The binder covered a surface built around an exposed β-strand of its target, a regulatory protein from Bacillaceae. On one side lay the N-terminal segment and a loop rich in basic residues, and on the other a short helix and a few acidic side chains.

Target sequence: MNSYLTVKDLLQRKHFENIEVIAGKEGLSRLVKWVHVVDVTKIRNLLNGNELILSTGLAWKEDKAMFLSVVEQLIESQASGLCIEIGTYTTFLPEEIIELANEQQFPIILF

Starting binder, a 69-residue minibinder: DREEKELEAFRDYVDRMFNEDGDGFSIEAWPGRNKNGERIFVAKVTSPEGKVVFMSFYPKDDPTLSLEQ

The binder's third strand paired with target Lys33, Val35 and Val37 through backbone hydrogen bonds, extending the sheet. Its first helix and the following loop lay against target Leu10 and Arg13 to Phe16. All structures and outcomes here were computed, and none was checked by experiment. Each mutant was made from the baseline, the best design up to that point, and compared with it.

Y13Q+F25Y+K51H came out behind in the prediction. On the binder's third strand, His51 kept the lysine's packing on target Ser3, Tyr4 and Leu5 and added a hydrogen bond to the Asn2 backbone. But Tyr25 only grazed target Arg13, where the phenylalanine had packed, and Gln13 gave up a faint hold on the target. Weaker aromatic contact may have outweighed the new bond.

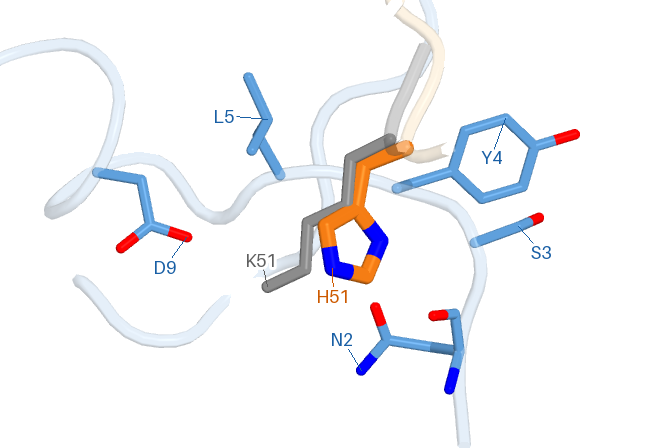
K51H beside target Asn2 to Leu5, with the old side chain gray, the new one orange and target residues blue. These views use one predicted model apiece and draw its polar contacts as dashes; the description keeps to bonds found in a majority of the models.

P63A+S66R, both in the binder's second helix, was a predicted gain and became the baseline. Ser66 had made no lasting contact, whereas Arg66 packed on target Val37 and Thr56 and formed salt bridges with Asp39 and Glu85. A long, positive side chain seemed well suited to that acidic patch. Position 63 stayed off the target, though removing its proline could have helped the helix.

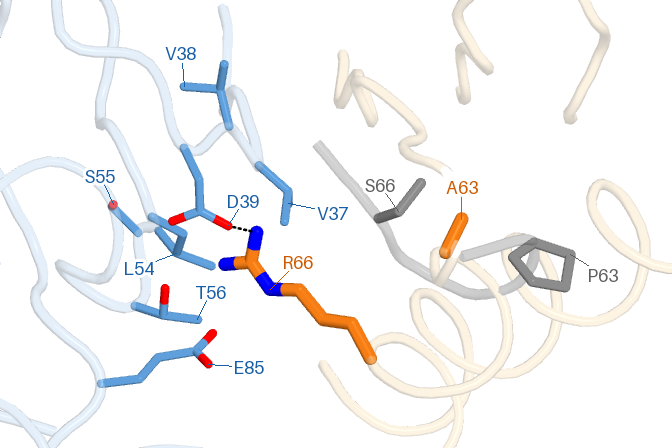
S66R and P63A near target Val37, Asp39, Thr56 and Glu85, with the old binder laid onto the new pose.

V52E+F54S left the prediction essentially unchanged, and the baseline stayed. Both strand positions kept their backbone bonds, to target Ser3 and to Lys33 and Val35 respectively, and Ser54 still lay against target Trp34. Main-chain pairing apparently mattered more here than hydrophobic side chains.

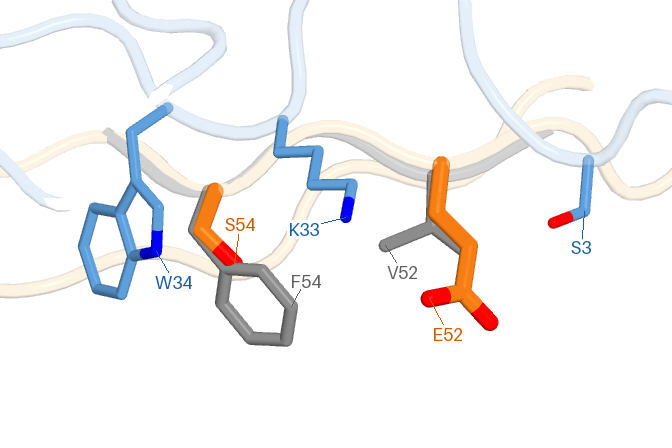
F54S and V52E with target Ser3, Lys33 and Trp34.

F54L+S56A+R66E was expected to hurt. Leu54 preserved the old contacts, but Ala56 lacked the hydroxyl that had bonded to target His36, which binder Tyr58 now engaged. Glu66 lost all the arginine's contacts, as one might expect of an acid offered to an acidic patch.

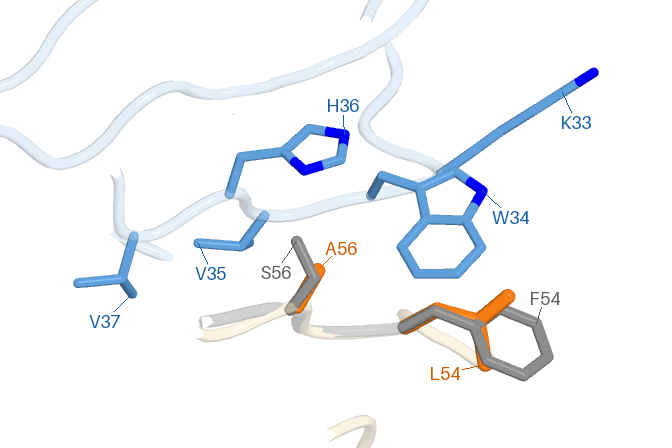
S56A and F54L along target Lys33 to Val37.

M17Y+K35L+V53I brought a large predicted loss. In the first helix, Tyr17 added contacts with target Leu10 and Arg13, while binder Phe18 stopped packing on that arginine. Leu35 could not keep the lysine's hydrogen bond to target Asn48, and Ile53 shifted from target Leu5 and Trp34 toward Leu10 and Val35. The larger side chains may have disturbed a close fit.

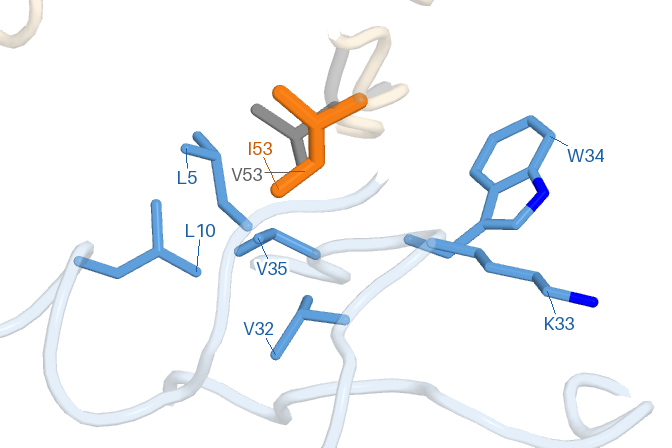
V53I among target Leu5, Leu10, Val32, Trp34 and Val35.

E20M+K60R made no appreciable difference to the prediction and was set aside. Both sat in binder loops: Met20 packed on target Lys14, which the glutamate had only brushed, and Arg60 remained as marginal to target Asp39 as the lysine. Binder Arg66 lost its salt bridge to target Glu85, suggesting that this pair alone was not decisive.

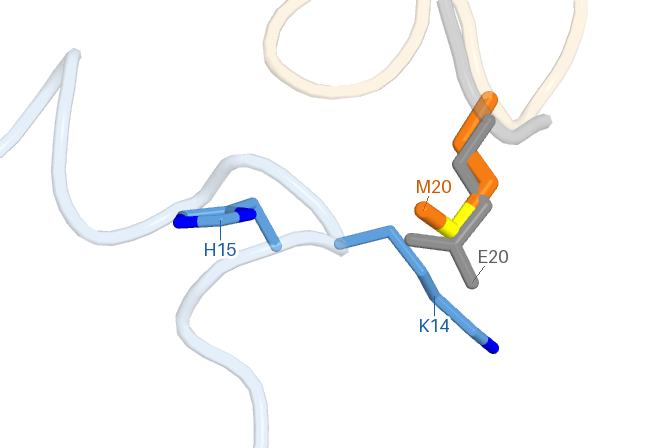
E20M beside target Lys14 and His15.

F18A+F57S was computed to be strongly unfavorable, and the binder could no longer be placed with confidence. Phe18 had rested on target Leu10 and Arg13, and Phe57 on target Val37. Removing both rings probably stripped away hydrophobic anchoring and perhaps loosened the binder's own core, though their shares could not be separated.

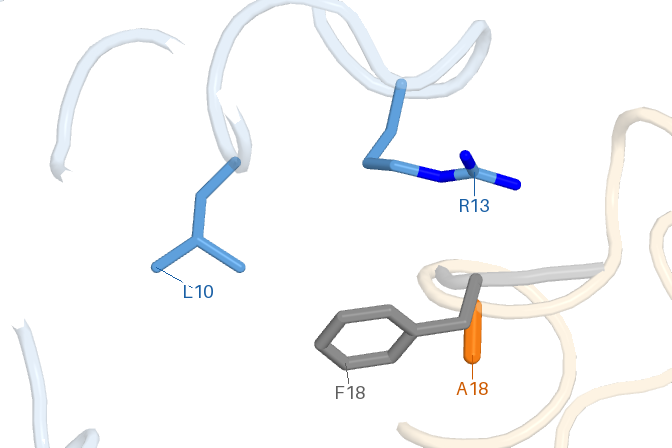
F18A with target Leu10 and Arg13.

With D21P+S56G, the binder fell behind in the prediction. Pro21 gave up the loop's salt bridge to target Lys14, although binder Glu20 formed one instead. Gly56 retained the strand pairing but lost both the packing on target Trp34 and the bond to His36. Glycine's flexibility also tends to weaken a strand.

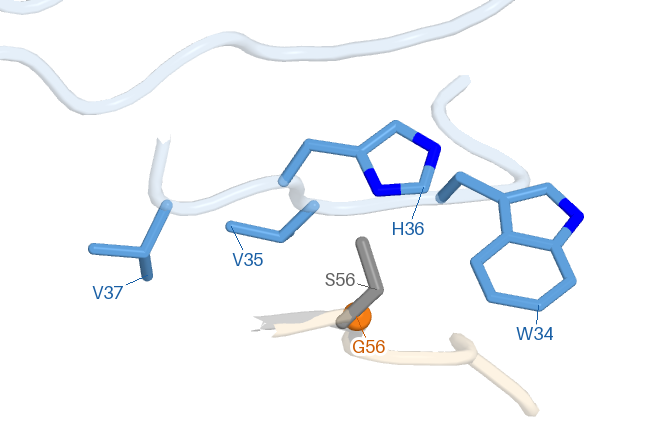
S56G opposite target Trp34 to Val37.

M55W+R66Y was a predicted loss. Trp55 spread from target Val35 onto Val37 and Leu54, but Tyr66 kept only the packing on target Thr56, with no charge to offer Asp39 or Glu85. Extra hydrophobic contact apparently did not make up for the arginine, or the tryptophan carried a cost of its own.

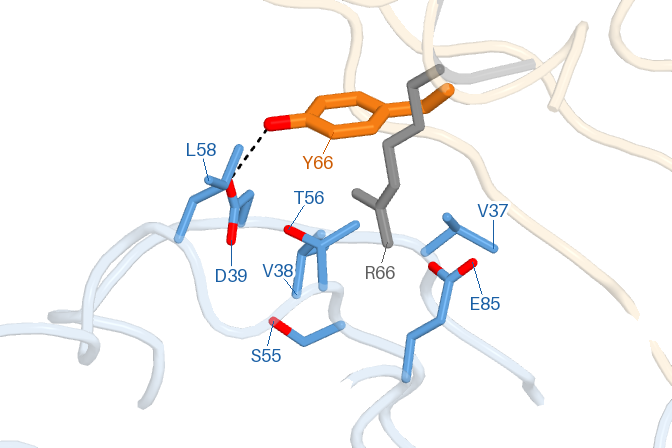
R66Y near target Val37, Asp39, Thr56 and Glu85.

M17Y+N34M+S56D came out far behind in the prediction. Tyr17 again reached target Leu10 and Arg13, Met34 packed on target Leu46, and Asp56 kept the serine's bonds while also packing on target His36. The only contact lost was between binder Arg66 and target Glu85, so the contacts explained little. Burying a carboxylate or crowding position 17 might have been costly.

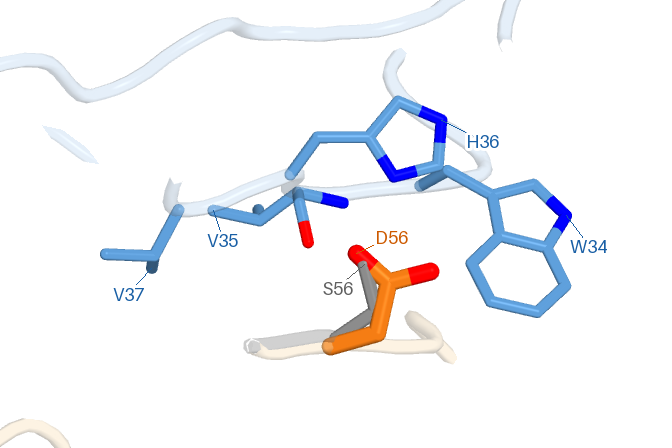
S56D against target Trp34 to Val37.

Y13W+F54N+K60E was computed to be favorable and was carried forward as the baseline. In the first helix, Trp13 packed on target His15 and Val37, where tyrosine had made only glancing contact. Asn54 added a hydrogen bond to the target Lys33 backbone, while Glu60 made no steady contact. Nearby, binder Val52 paired with target Leu5, and Tyr58 and Asp61 engaged target Lys42, though Asp61 also sat close to the like-charged Asp39. A few packing contacts lapsed, and no single substitution could be credited.

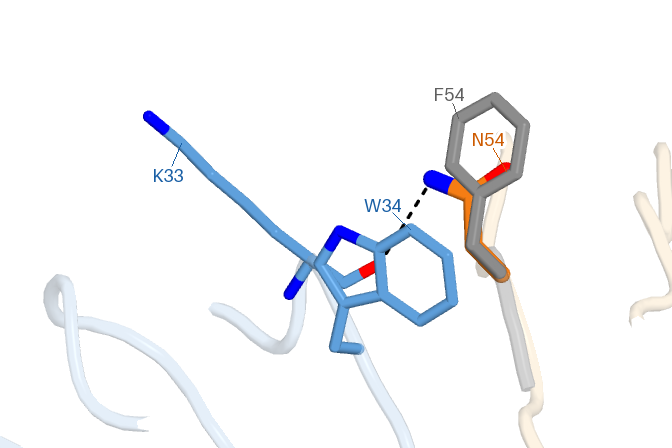
F54N beside target Lys33 and Trp34.

D21E+D61E+L67Q was expected to hurt badly. Glu21 gained a salt bridge with target Lys14, but Glu61 lost the one with target Lys42, and binder Tyr58 left that lysine too. In the second helix, Leu67 had packed on target Val37, Ser55 and Thr56, and the polar glutamine held none of them. That end of the interface seemed to have loosened.

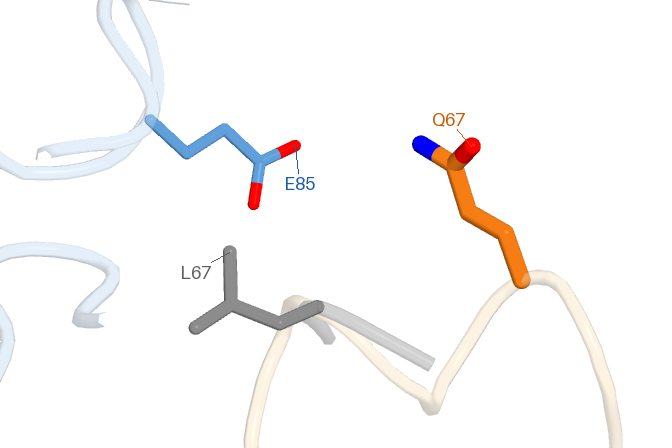
L67Q with target Glu85, the old binder laid onto the new pose.

T64L+R66K+L67E, all in the second helix, was computed to be unfavorable. Leu64 extended the threonine's contact with target Val37 to Leu54, Thr56 and Phe111. However, Lys66 held neither target Thr56 nor Glu85, and Glu67 traded the leucine's packing for a position near Glu85, where repulsion was likely. A positive charge at 66 did not by itself preserve the salt bridge in this setting.

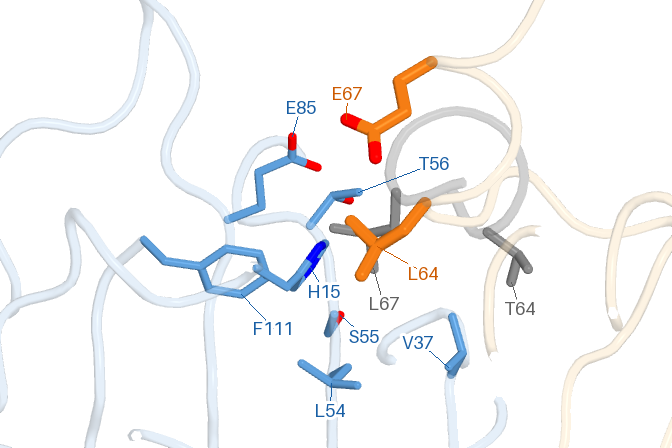
T64L and L67E among target Val37, Leu54, Thr56, Glu85 and Phe111.

The prediction put F25W+N54S behind the baseline. Trp25 kept the loop's packing on target Arg13 and reached Leu5, while Ser54 lost the asparagine's extra bond to target Lys33. Binder Val52 also came unpaired from target Leu5, and the contacts with target Lys42 disappeared, hinting at a shift of the whole binder.

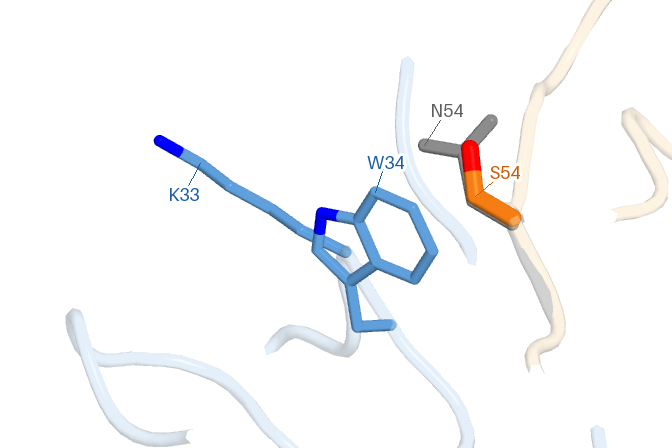
N54S next to target Lys33 and Trp34.

For M17K+S56W+R66N, the predicted loss was large. Lys17 still packed on target His15, but Trp56 replaced the hydrogen bond to target His36 with packing, and the short Asn66 lost target Thr56 and Glu85. Binder Trp13 and Val52 also lost contacts, so the bulky ring may have displaced the strand.

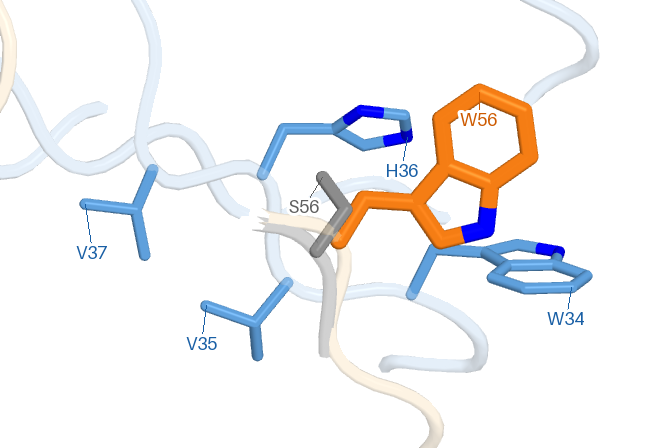
S56W against target Trp34 to Val37.

F25W+D61Q also came out behind in the prediction. Neutral Gln61 avoided the like-charge approach to target Asp39 and bonded to its backbone, but gave up the salt bridge with Lys42. Trp25 again touched target Leu5, and binder Val52 again lost its bond to that residue, suggesting that the larger ring interfered with the end of the strand.

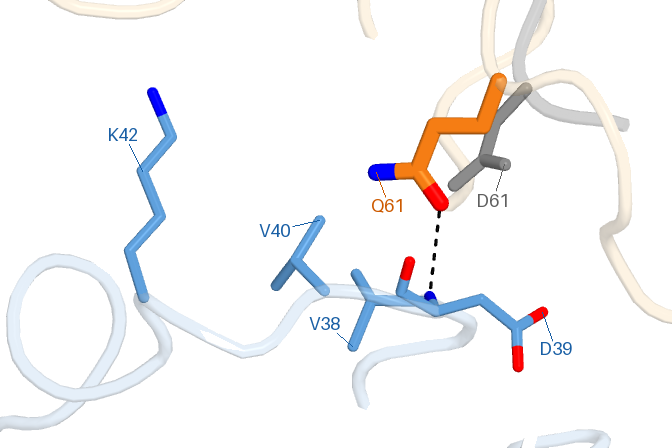
D61Q near target Asp39 and Lys42.

V52Y+N54D was computed to be markedly unfavorable. Tyr52 packed on target Ser3 and Tyr4 but lost the backbone bond to Leu5. Asp54, lacking the amide's hydrogen-bond donor, lost the extra bond to target Lys33. A carboxylate beside a backbone carbonyl could have added a penalty, since these small contact changes hardly accounted for so large a drop.

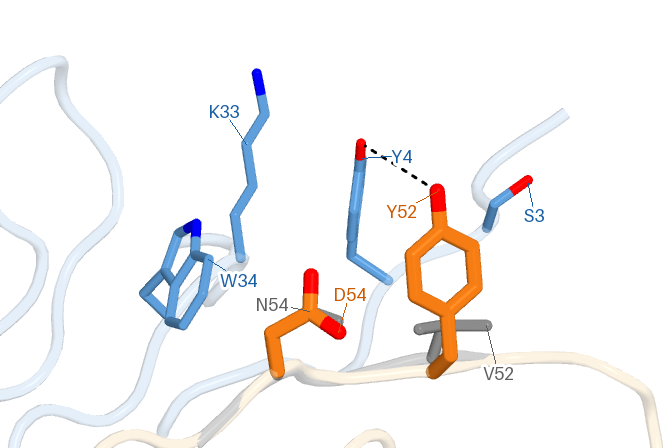
V52Y and N54D with target Ser3, Tyr4, Lys33 and Trp34.

V52E+N54S came out level in the prediction, leaving the baseline in place. Glu52 kept its backbone bonds to target Ser3 and Leu5 and packed on Tyr4, while Ser54 again lacked the extra bond to target Lys33. That bond thus looked dispensable, and Trp25 became the likelier cause of the predicted loss with F25W+N54S.

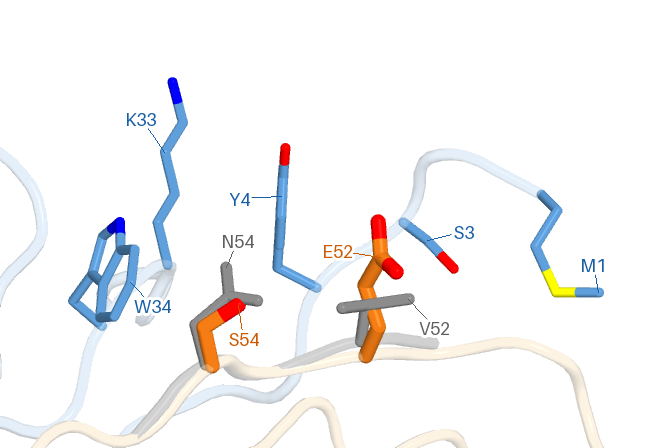
V52E and N54S with target Ser3, Tyr4, Lys33 and Trp34.

D61Q+T64A was expected to hurt. Gln61 once more exchanged the salt bridge with target Lys42 for a bond to the Asp39 backbone, and binder Tyr58 slipped off the lysine. Ala64 no longer reached target Val37. Either loss could have contributed.

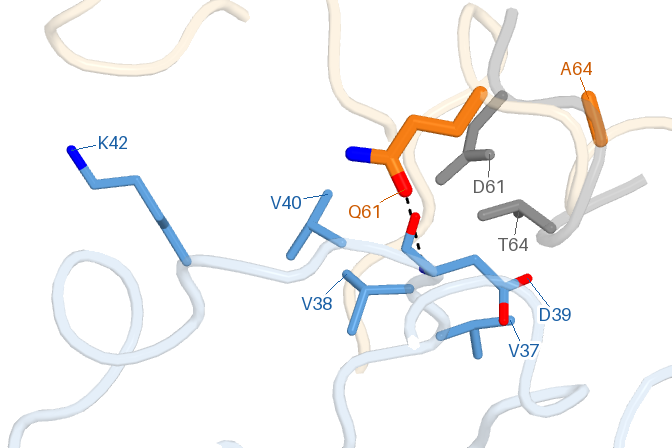
D61Q and T64A near target Val37, Asp39 and Lys42.

The best design overall carried Y13W+F54N+K60E+P63A+S66R. It came out far ahead of the start in the prediction, with a confidently modelled interface.

Final sequence: DREEKELEAFRDWVDRMFNEDGDGFSIEAWPGRNKNGERIFVAKVTSPEGKVVNMSFYPEDDATLRLEQ

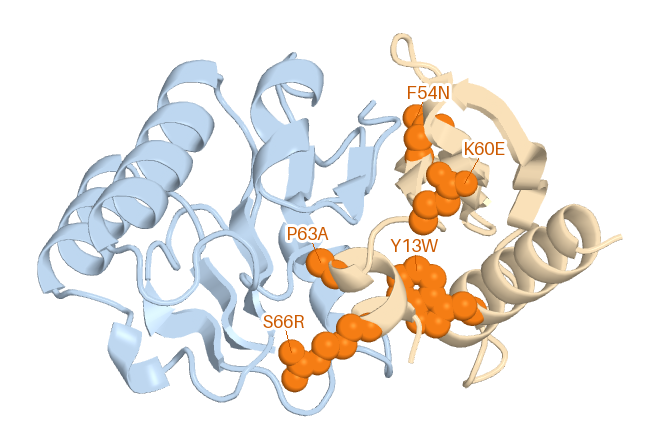
The final complex, with the target pale blue, the binder pale orange and the side chains that differ from the start as orange spheres.

The predictions favored a binder whose strand, at positions 52 to 56, paired with target Ser3, Leu5, Lys33, Val35 and Val37. Position 52 tolerated glutamate, and 54 accepted asparagine or serine. At 56 they favored the small, neutral serine bonded to target His36, as every mutant replacing it fell behind. Around the strand they favored aromatic packing from Trp13 on target His15 and Val37, Phe18 on Leu10 and Arg13, Phe25 on Arg13, and Phe57 on Val37. At the far end they favored Tyr58 and Asp61 against target Lys42, Arg66 reaching the acidic patch at Glu85, and a nonpolar Leu67 on Val37, Ser55 and Thr56.

Designs fared worse in the predictions when they removed the rings at 18 and 57, put larger rings at 17, 25 or 52, placed acids at 54, 56, 66 or 67, or gave up Asp61. Since these substitutions always came in groups, each warning remained an inference, but added contacts often brought no predicted gain when existing ones were lost.